Designing a minibinder against coiled-coil-helix-coiled-coil-helix domain-containing protein 7

Target sequence, from Laurasiatheria: MPMVARRLRDPDINPCLSESDASTRCMDENNYDRERCSTYFLKYKNCRKFWNSIMVQRRQNGVTPSMPTAAERDEILGSMGKMPY

Starting binder: SEEAEEEVRDMVEVVFDSLLQQPRSEVPRIMKKRLKGLVKALRERFSEERLRSIFSELPQEFGFPADSVLDDVFRAAQ

In silico complex, binder last:
Amino acid sequence: MPMVARRLRDPDINPCLSESDASTRCMDENNYDRERCSTYFLKYKNCRKFWNSIMVQRRQNGVTPSMPTAAERDEILGSMGKMPY
Amino acid sequence: SEEAEEEVRDMVEVVFDSLLQQPRSEVPRIMKKRLKGLVKALRERFSEERLRSIFSELPQEFGFPADSVLDDVFRAAQ
Repeated sequence: MPMVARRLRDPDINPCLSESDASTRCMDENNYDRERCSTYFLKYKNCRKFWNSIMVQRRQNGVTPSMPTAAERDEILGSMGKMPY
Repeated sequence: SEEAEEEVRDMVEVVFDSLLQQPRSEVPRIMKKRLKGLVKALRERFSEERLRSIFSELPQEFGFPADSVLDDVFRAAQ
């Protein structure tokens, strides 16, 4: 695979891969009827909203990388006690 | 409506994000197939011109939101 394709699949760069996969699988199985997949889309959107907010906070504080890596995201979620999405 | 268009953008965005799981060589075929499904589902609610505009807003990471791909998608969905 080209280097670009590896970066796109890199969980350290893209936080919501499993959620996008679940939403797309639902659409493939339901003739792209968004309403039948609304729970999956809500979870995907909330996932993106949460991690984008964390990224903004880290950027404001000068933290690098601003988007947390997969390991950092596990630590953040573990500290919360409840899934935020 | 703006709310309905945001839902379409969400569907398209999710499709592109999920293409990250596919081998690079298969991405054009799978993208075309999924965009055809989207067009068939949405063509009664949105004009071809509007759908092209929405599809064109997507990231270029995959190298295939090119006009030739969209032409094939809309031609096949008719």

All structures and changes in binding described here are computed from modelled interfaces, not measured.

Trial 1. The binder takes serine in place of Gln21 and histidine in place of Arg34, and the modelled interface improves. Gln21 lay against target Arg9, whereas serine meets target Leu17 and hydrogen-bonds to target Asp21. On helix 2, histidine gives up arginine's salt bridge to target Asp28 but hydrogen-bonds to target Tyr32, while binder Lys33 takes over the bridge. Either replacement could be responsible, and both enter the current lead.

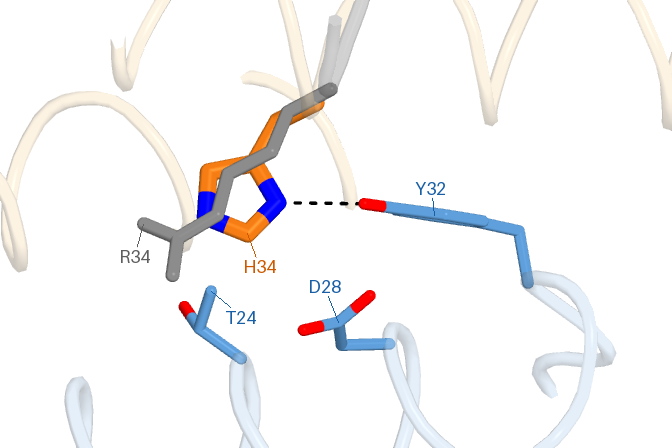
Histidine in place of Arg34 near target Thr24, Asp28 and Tyr32, with the old side chain gray, the new one orange and target residues blue. The close-ups each come from a single predicted structure, whose polar contacts are dashed; some don't hold up in repeat predictions, and the text doesn't count them.

Trial 2. With aspartate in place of Glu13 and glutamate in place of Gln22, predicted affinity is essentially unchanged. The shorter acid at 13 loses a salt bridge to target Arg48, suggesting that this pairing is dispensable. Loop position 22 only grazes target Arg9 either way. Neither replacement is kept.

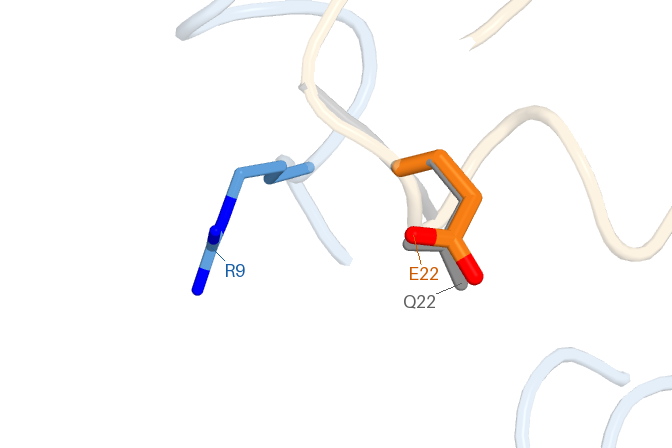
Glutamate in place of Gln22, beside target Arg9.

Trial 3. Tryptophan in place of Val14 and valine in place of Gly37 bring a large predicted loss. Val14, on helix 1, nestles among target Ser20, Ser23, Thr24, Phe41 and Tyr44, while Gly37 skims target Tyr32. The variant cannot be placed reliably on the target. Crowding is plausible, though either enlargement could cause it.

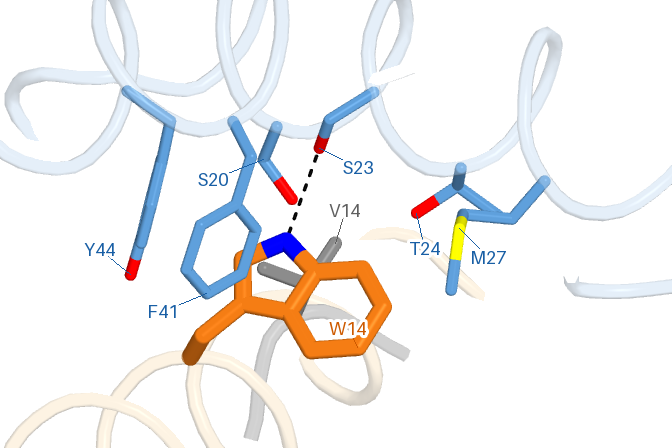
Tryptophan in place of Val14, with target Ser20, Ser23, Thr24, Phe41 and Tyr44.

Trial 4. Tyrosine in place of both Lys33 and His34 is predicted to weaken binding. Position 33 trades its salt bridge to target Asp28 for a hydrogen bond and packing. Position 34 rests on target Thr24 and Tyr32 but no longer hydrogen-bonds to the latter. The added ring contacts apparently do not repay the lost polar pairings.

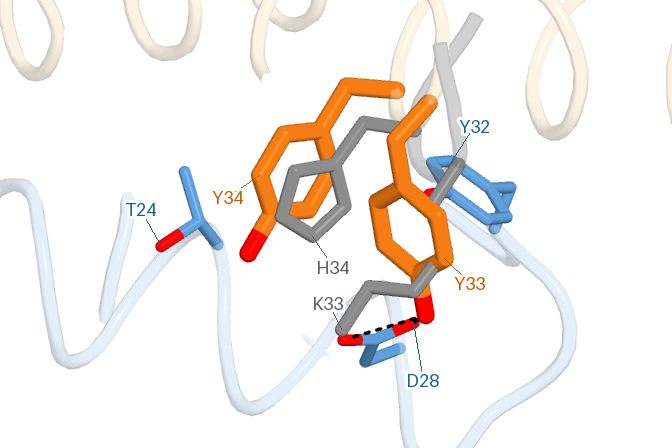
Tyrosine in place of Lys33 and His34, near target Thr24, Asp28 and Tyr32.

Trial 5. With tyrosine in place of Met11, the binder is far less likely to bind, by the model. Methionine reaches from helix 1 to target Met27, Arg34 and Phe41, and the variant has no dependable bound arrangement. A rigid ring may not fit where a slender, flexible chain does.

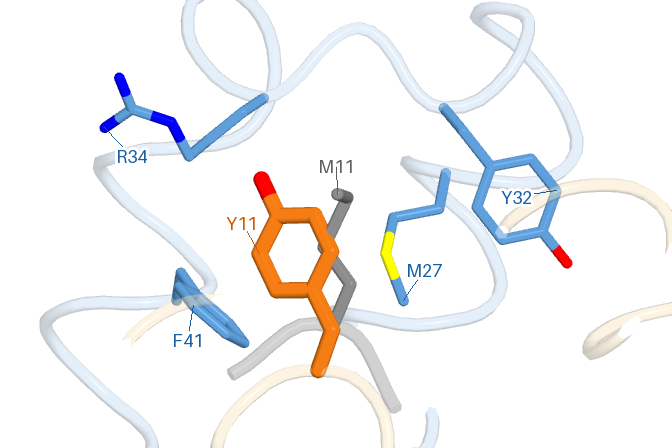
Tyrosine in place of Met11, among target Met27, Tyr32, Arg34 and Phe41.

Trial 6. Serine in place of Glu13 and tryptophan in place of Ala41 lower predicted affinity. Serine loses the bridge to target Arg48, while tryptophan keeps alanine's contact with target Tyr32 and adds target Asp33. Since trial 2 loses the same bridge without a net penalty, suspicion falls on the bulky tryptophan, but neither replacement is tested alone.

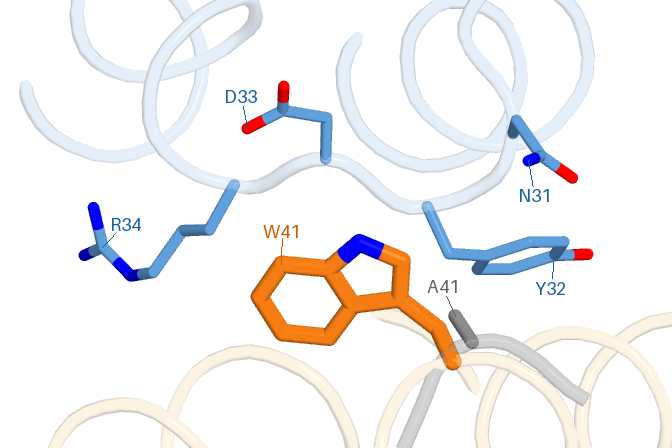
Tryptophan in place of Ala41, near target Asn31, Tyr32, Asp33 and Arg34.

Trial 7. The binder receives arginine in place of Met11 and lysine in place of Arg24, and the modelled interface deteriorates sharply. No trustworthy complex emerges. Binder Arg24 only brushes target Ala5, so the likelier cause is the positive charge at 11, in a site lined by target Met27, Phe41 and the similarly charged Arg34.

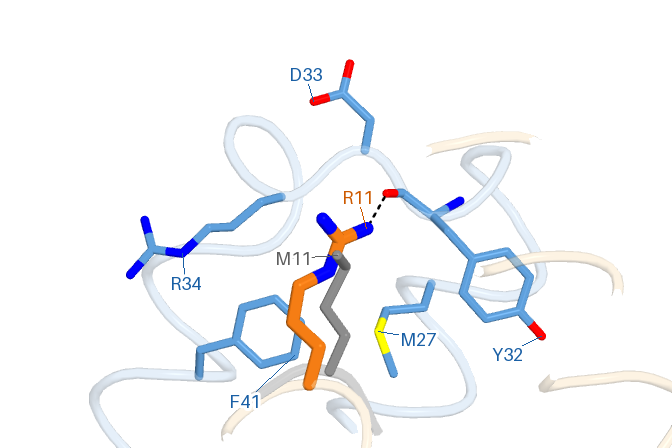
Arginine in place of Met11, with target Met27, Tyr32, Arg34 and Phe41.

Trial 8. Tyrosine in place of Asp10 and valine in place of Ala41 are predicted to weaken binding greatly. Asp10 forms salt bridges with target Arg34 and Lys45, which tyrosine cannot do, and branched valine may sit poorly where alanine meets target Tyr32. Without a credible model of the complex, the two effects cannot be separated.

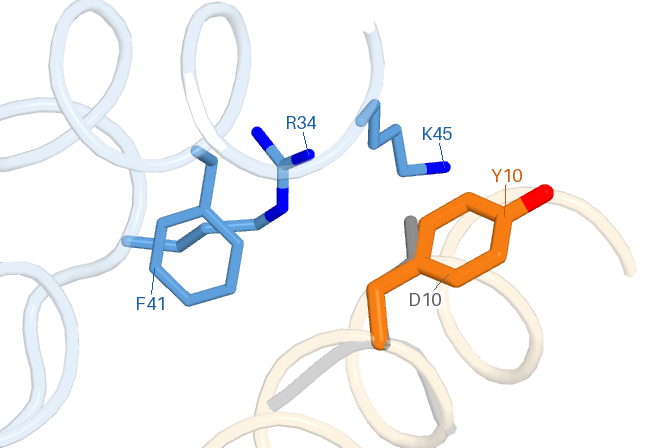
Tyrosine in place of Asp10, overlaid on the earlier design's pose, with target Arg34, Phe41 and Lys45.

Trial 9. Glutamine in place of Glu7 makes little predicted difference. Glutamate lies against target Arg34 without a salt bridge, and glutamine touches it more lightly. The charge seems to contribute little here, and Glu7 stays.

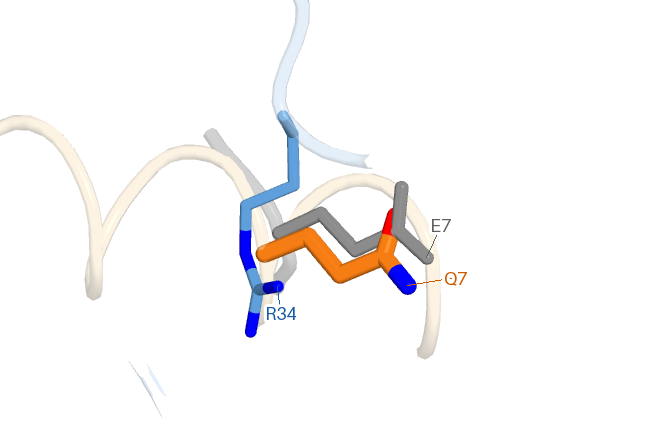
Glutamine in place of Glu7, beside target Arg34.

Trial 10. With leucine in place of Val14 and isoleucine in place of Val15, predicted affinity decreases. Leucine meets the same target residues as valine, and position 15 remains marginal, skimming target Thr24, Met27 and now Tyr32. The contacts offer no clear explanation, though space may be tight.

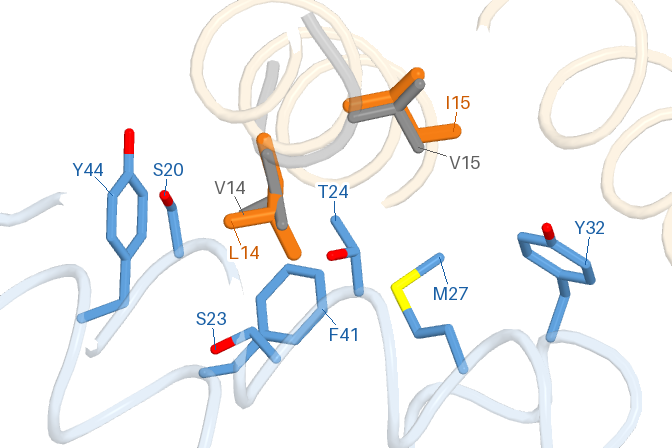
Leucine in place of Val14 and isoleucine in place of Val15, near target Ser20, Thr24, Met27, Phe41 and Tyr44.

Trial 11. Glutamate in place of Asp10 and isoleucine in place of Leu38 leave predicted binding about level. The longer acid keeps the bridge to target Arg34, loses target Lys45 and leans on target Phe41. Isoleucine covers target Tyr32, as leucine does. Neither is adopted.

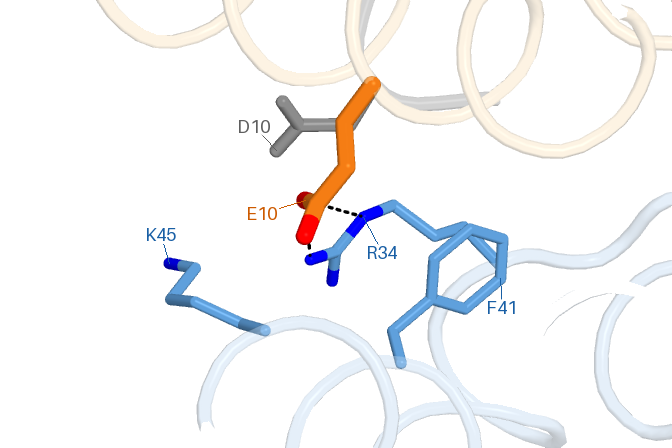
Glutamate in place of Asp10, with target Arg34, Phe41 and Lys45.

Trial 12. Leucine in place of Lys33 gives a predicted loss. The salt bridge to target Asp28 disappears, leaving only a glancing contact with target Tyr32. This single replacement suggests that the charge pair matters, consistent with trial 4.

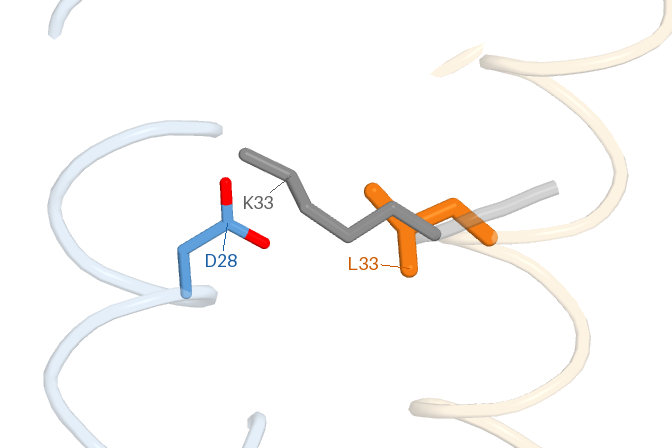
Leucine in place of Lys33, near target Asp28.

Trial 13. With tryptophan in place of Asp10 and asparagine in place of Ser21, predicted affinity holds roughly steady. Tryptophan forfeits aspartate's salt bridges but spreads over target Tyr44, Lys45, Arg48 and Lys49, while binder Glu7 pairs with target Lys45. Asparagine preserves the hydrogen bond to target Asp21. Packing may substitute for charge at 10, so losing the acid need not explain trial 8. The current lead stands.

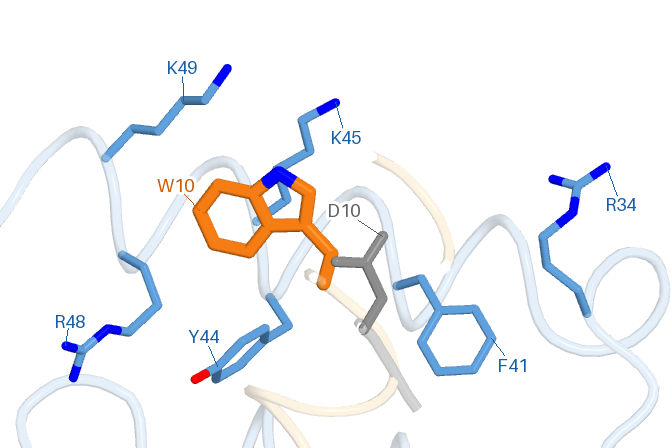
Tryptophan in place of Asp10, with target Arg34, Tyr44, Lys45, Arg48 and Lys49.

Trial 14. Leucine in place of Ser18 causes a steep drop in predicted affinity. Serine, on helix 1, sits against target Ser20 and Thr24, and the variant finds no convincing position on the target. This close, polar spot probably lacks room for a larger hydrophobic group.

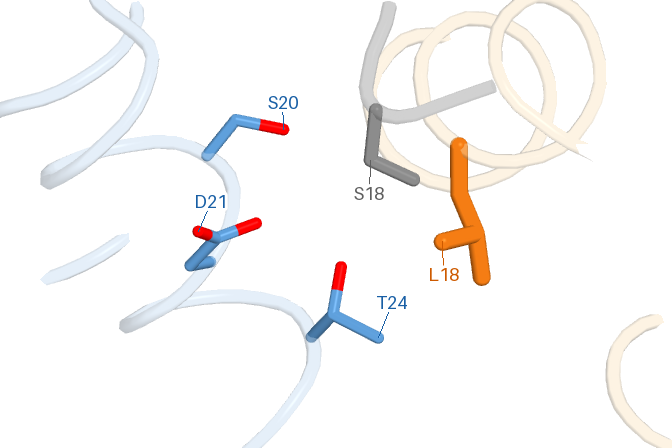
Leucine in place of Ser18, near target Ser20, Asp21 and Thr24.

Trial 15. Leucine in place of Met11 produces a large predicted loss. It still meets target Met27, Arg34 and Phe41, although binder Val14 slips off target Ser23. So small a change in contacts does not explain the size of the effect. With tyrosine and arginine also faring badly, the site may need methionine's unbranched, nonpolar shape.

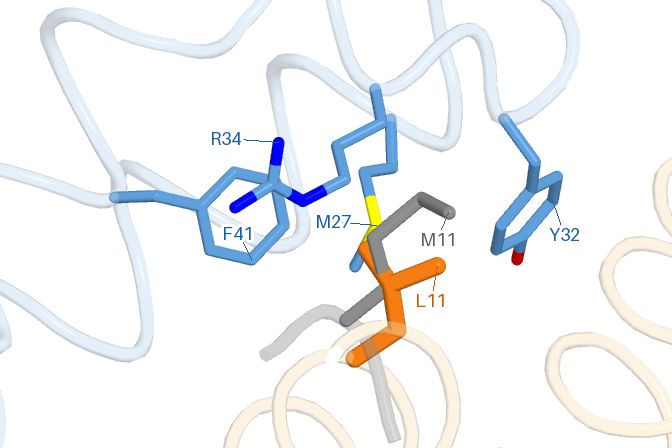
Leucine in place of Met11, among target Met27, Tyr32, Arg34 and Phe41.

Trial 16. Lysine in place of Arg24 has no appreciable predicted effect and is not kept. Arginine's faint contact with target Ala5 gives way to lysine lying against target Arg9. Because this replacement is harmless alone, the loss in trial 7 points to arginine at 11.

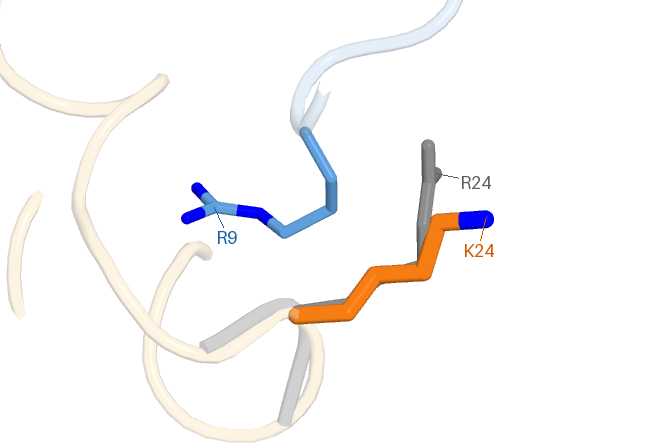
Lysine in place of Arg24 beside target Arg9, with the old binder overlaid on the new pose.

Trial 17. Proline in place of Val14 is predicted to strengthen binding. It retains target Ser20, Ser23 and Tyr44 but releases Thr24 and Phe41. Binder Glu6 and Glu7 gain bridges to target Lys45 and Arg34, respectively, while binder Asp10 loses its bridge to target Arg34. Proline usually strains a helix, but here its compact ring or a slight bend may seat helix 1 better. Pro14 joins the current lead.

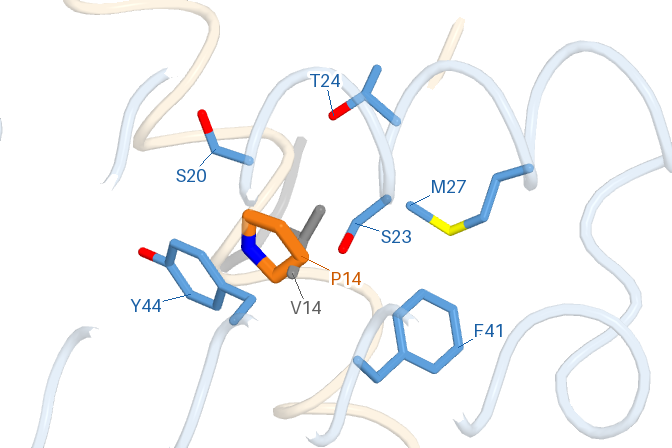
Proline in place of Val14, with target Ser20, Ser23, Thr24, Phe41 and Tyr44.

Trial 18. With glutamate in place of Asp10 and alanine in place of Pro59, predicted affinity increases. Aspartate now pairs only with target Lys45, whereas glutamate reaches target Arg34 too, although binder Glu6 loses its bridge. Position 59, on helix 3, has no lasting target contact but could influence the fold. Glutamate brings no net gain in trial 11, so its value may depend on Pro14, or alanine may contribute. Both replacements are kept.

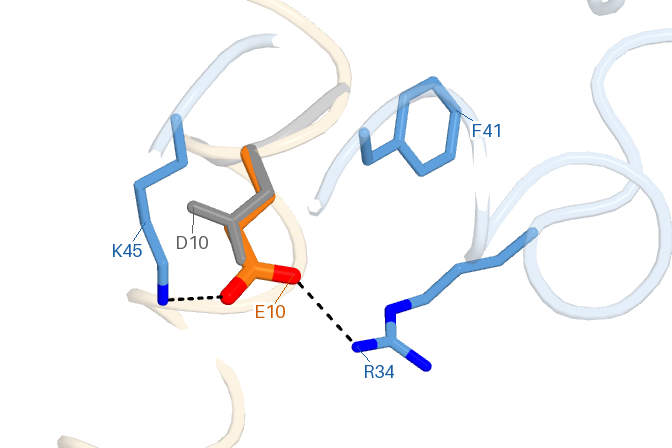
Glutamate in place of Asp10, near target Arg34, Phe41 and Lys45.

The best design overall carries Glu10, Pro14, Ser21, His34 and Ala59. Its interface is modelled with confidence, and it is predicted to bind far better than the starting binder.

Final binder: SEEAEEEVREMVEPVFDSLLSQPRSEVPRIMKKHLKGLVKALRERFSEERLRSIFSELAQEFGFPADSVLDDVFRAAQ

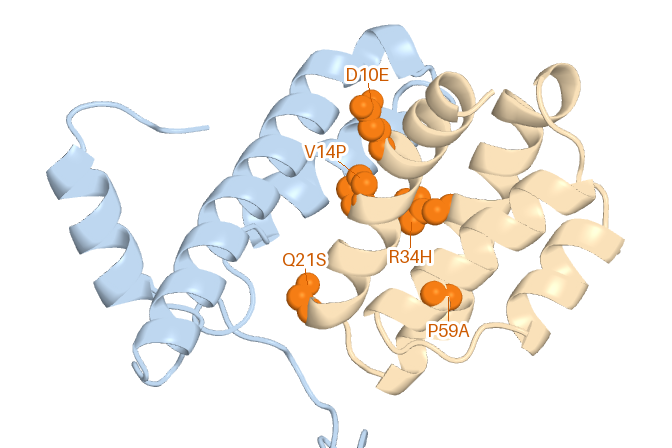
The final complex, with the target pale blue, the binder pale orange and side chains that differ from the start as orange spheres.

The predictions favor a binder whose first helix carries most of the interface. They call for methionine at 11, against target Met27, Tyr32, Arg34 and Phe41, and compact residues near target Ser20: proline at 14 and serine at 18. Glutamate at 10 pairs with target Arg34 and Lys45, and a small polar residue suits 21. Binder Asp17, never varied, engages target Asn14, Tyr44 and Arg48.

On helix 2, the model favors lysine at 33 for target Asp28, while His34, Leu38 and Ala41 gather around target Tyr32. It argues against replacing Met11, enlarging Ser18 or removing the charge at 33. Larger residues at 14 and 41 also look unfavorable, though they appear only in paired replacements.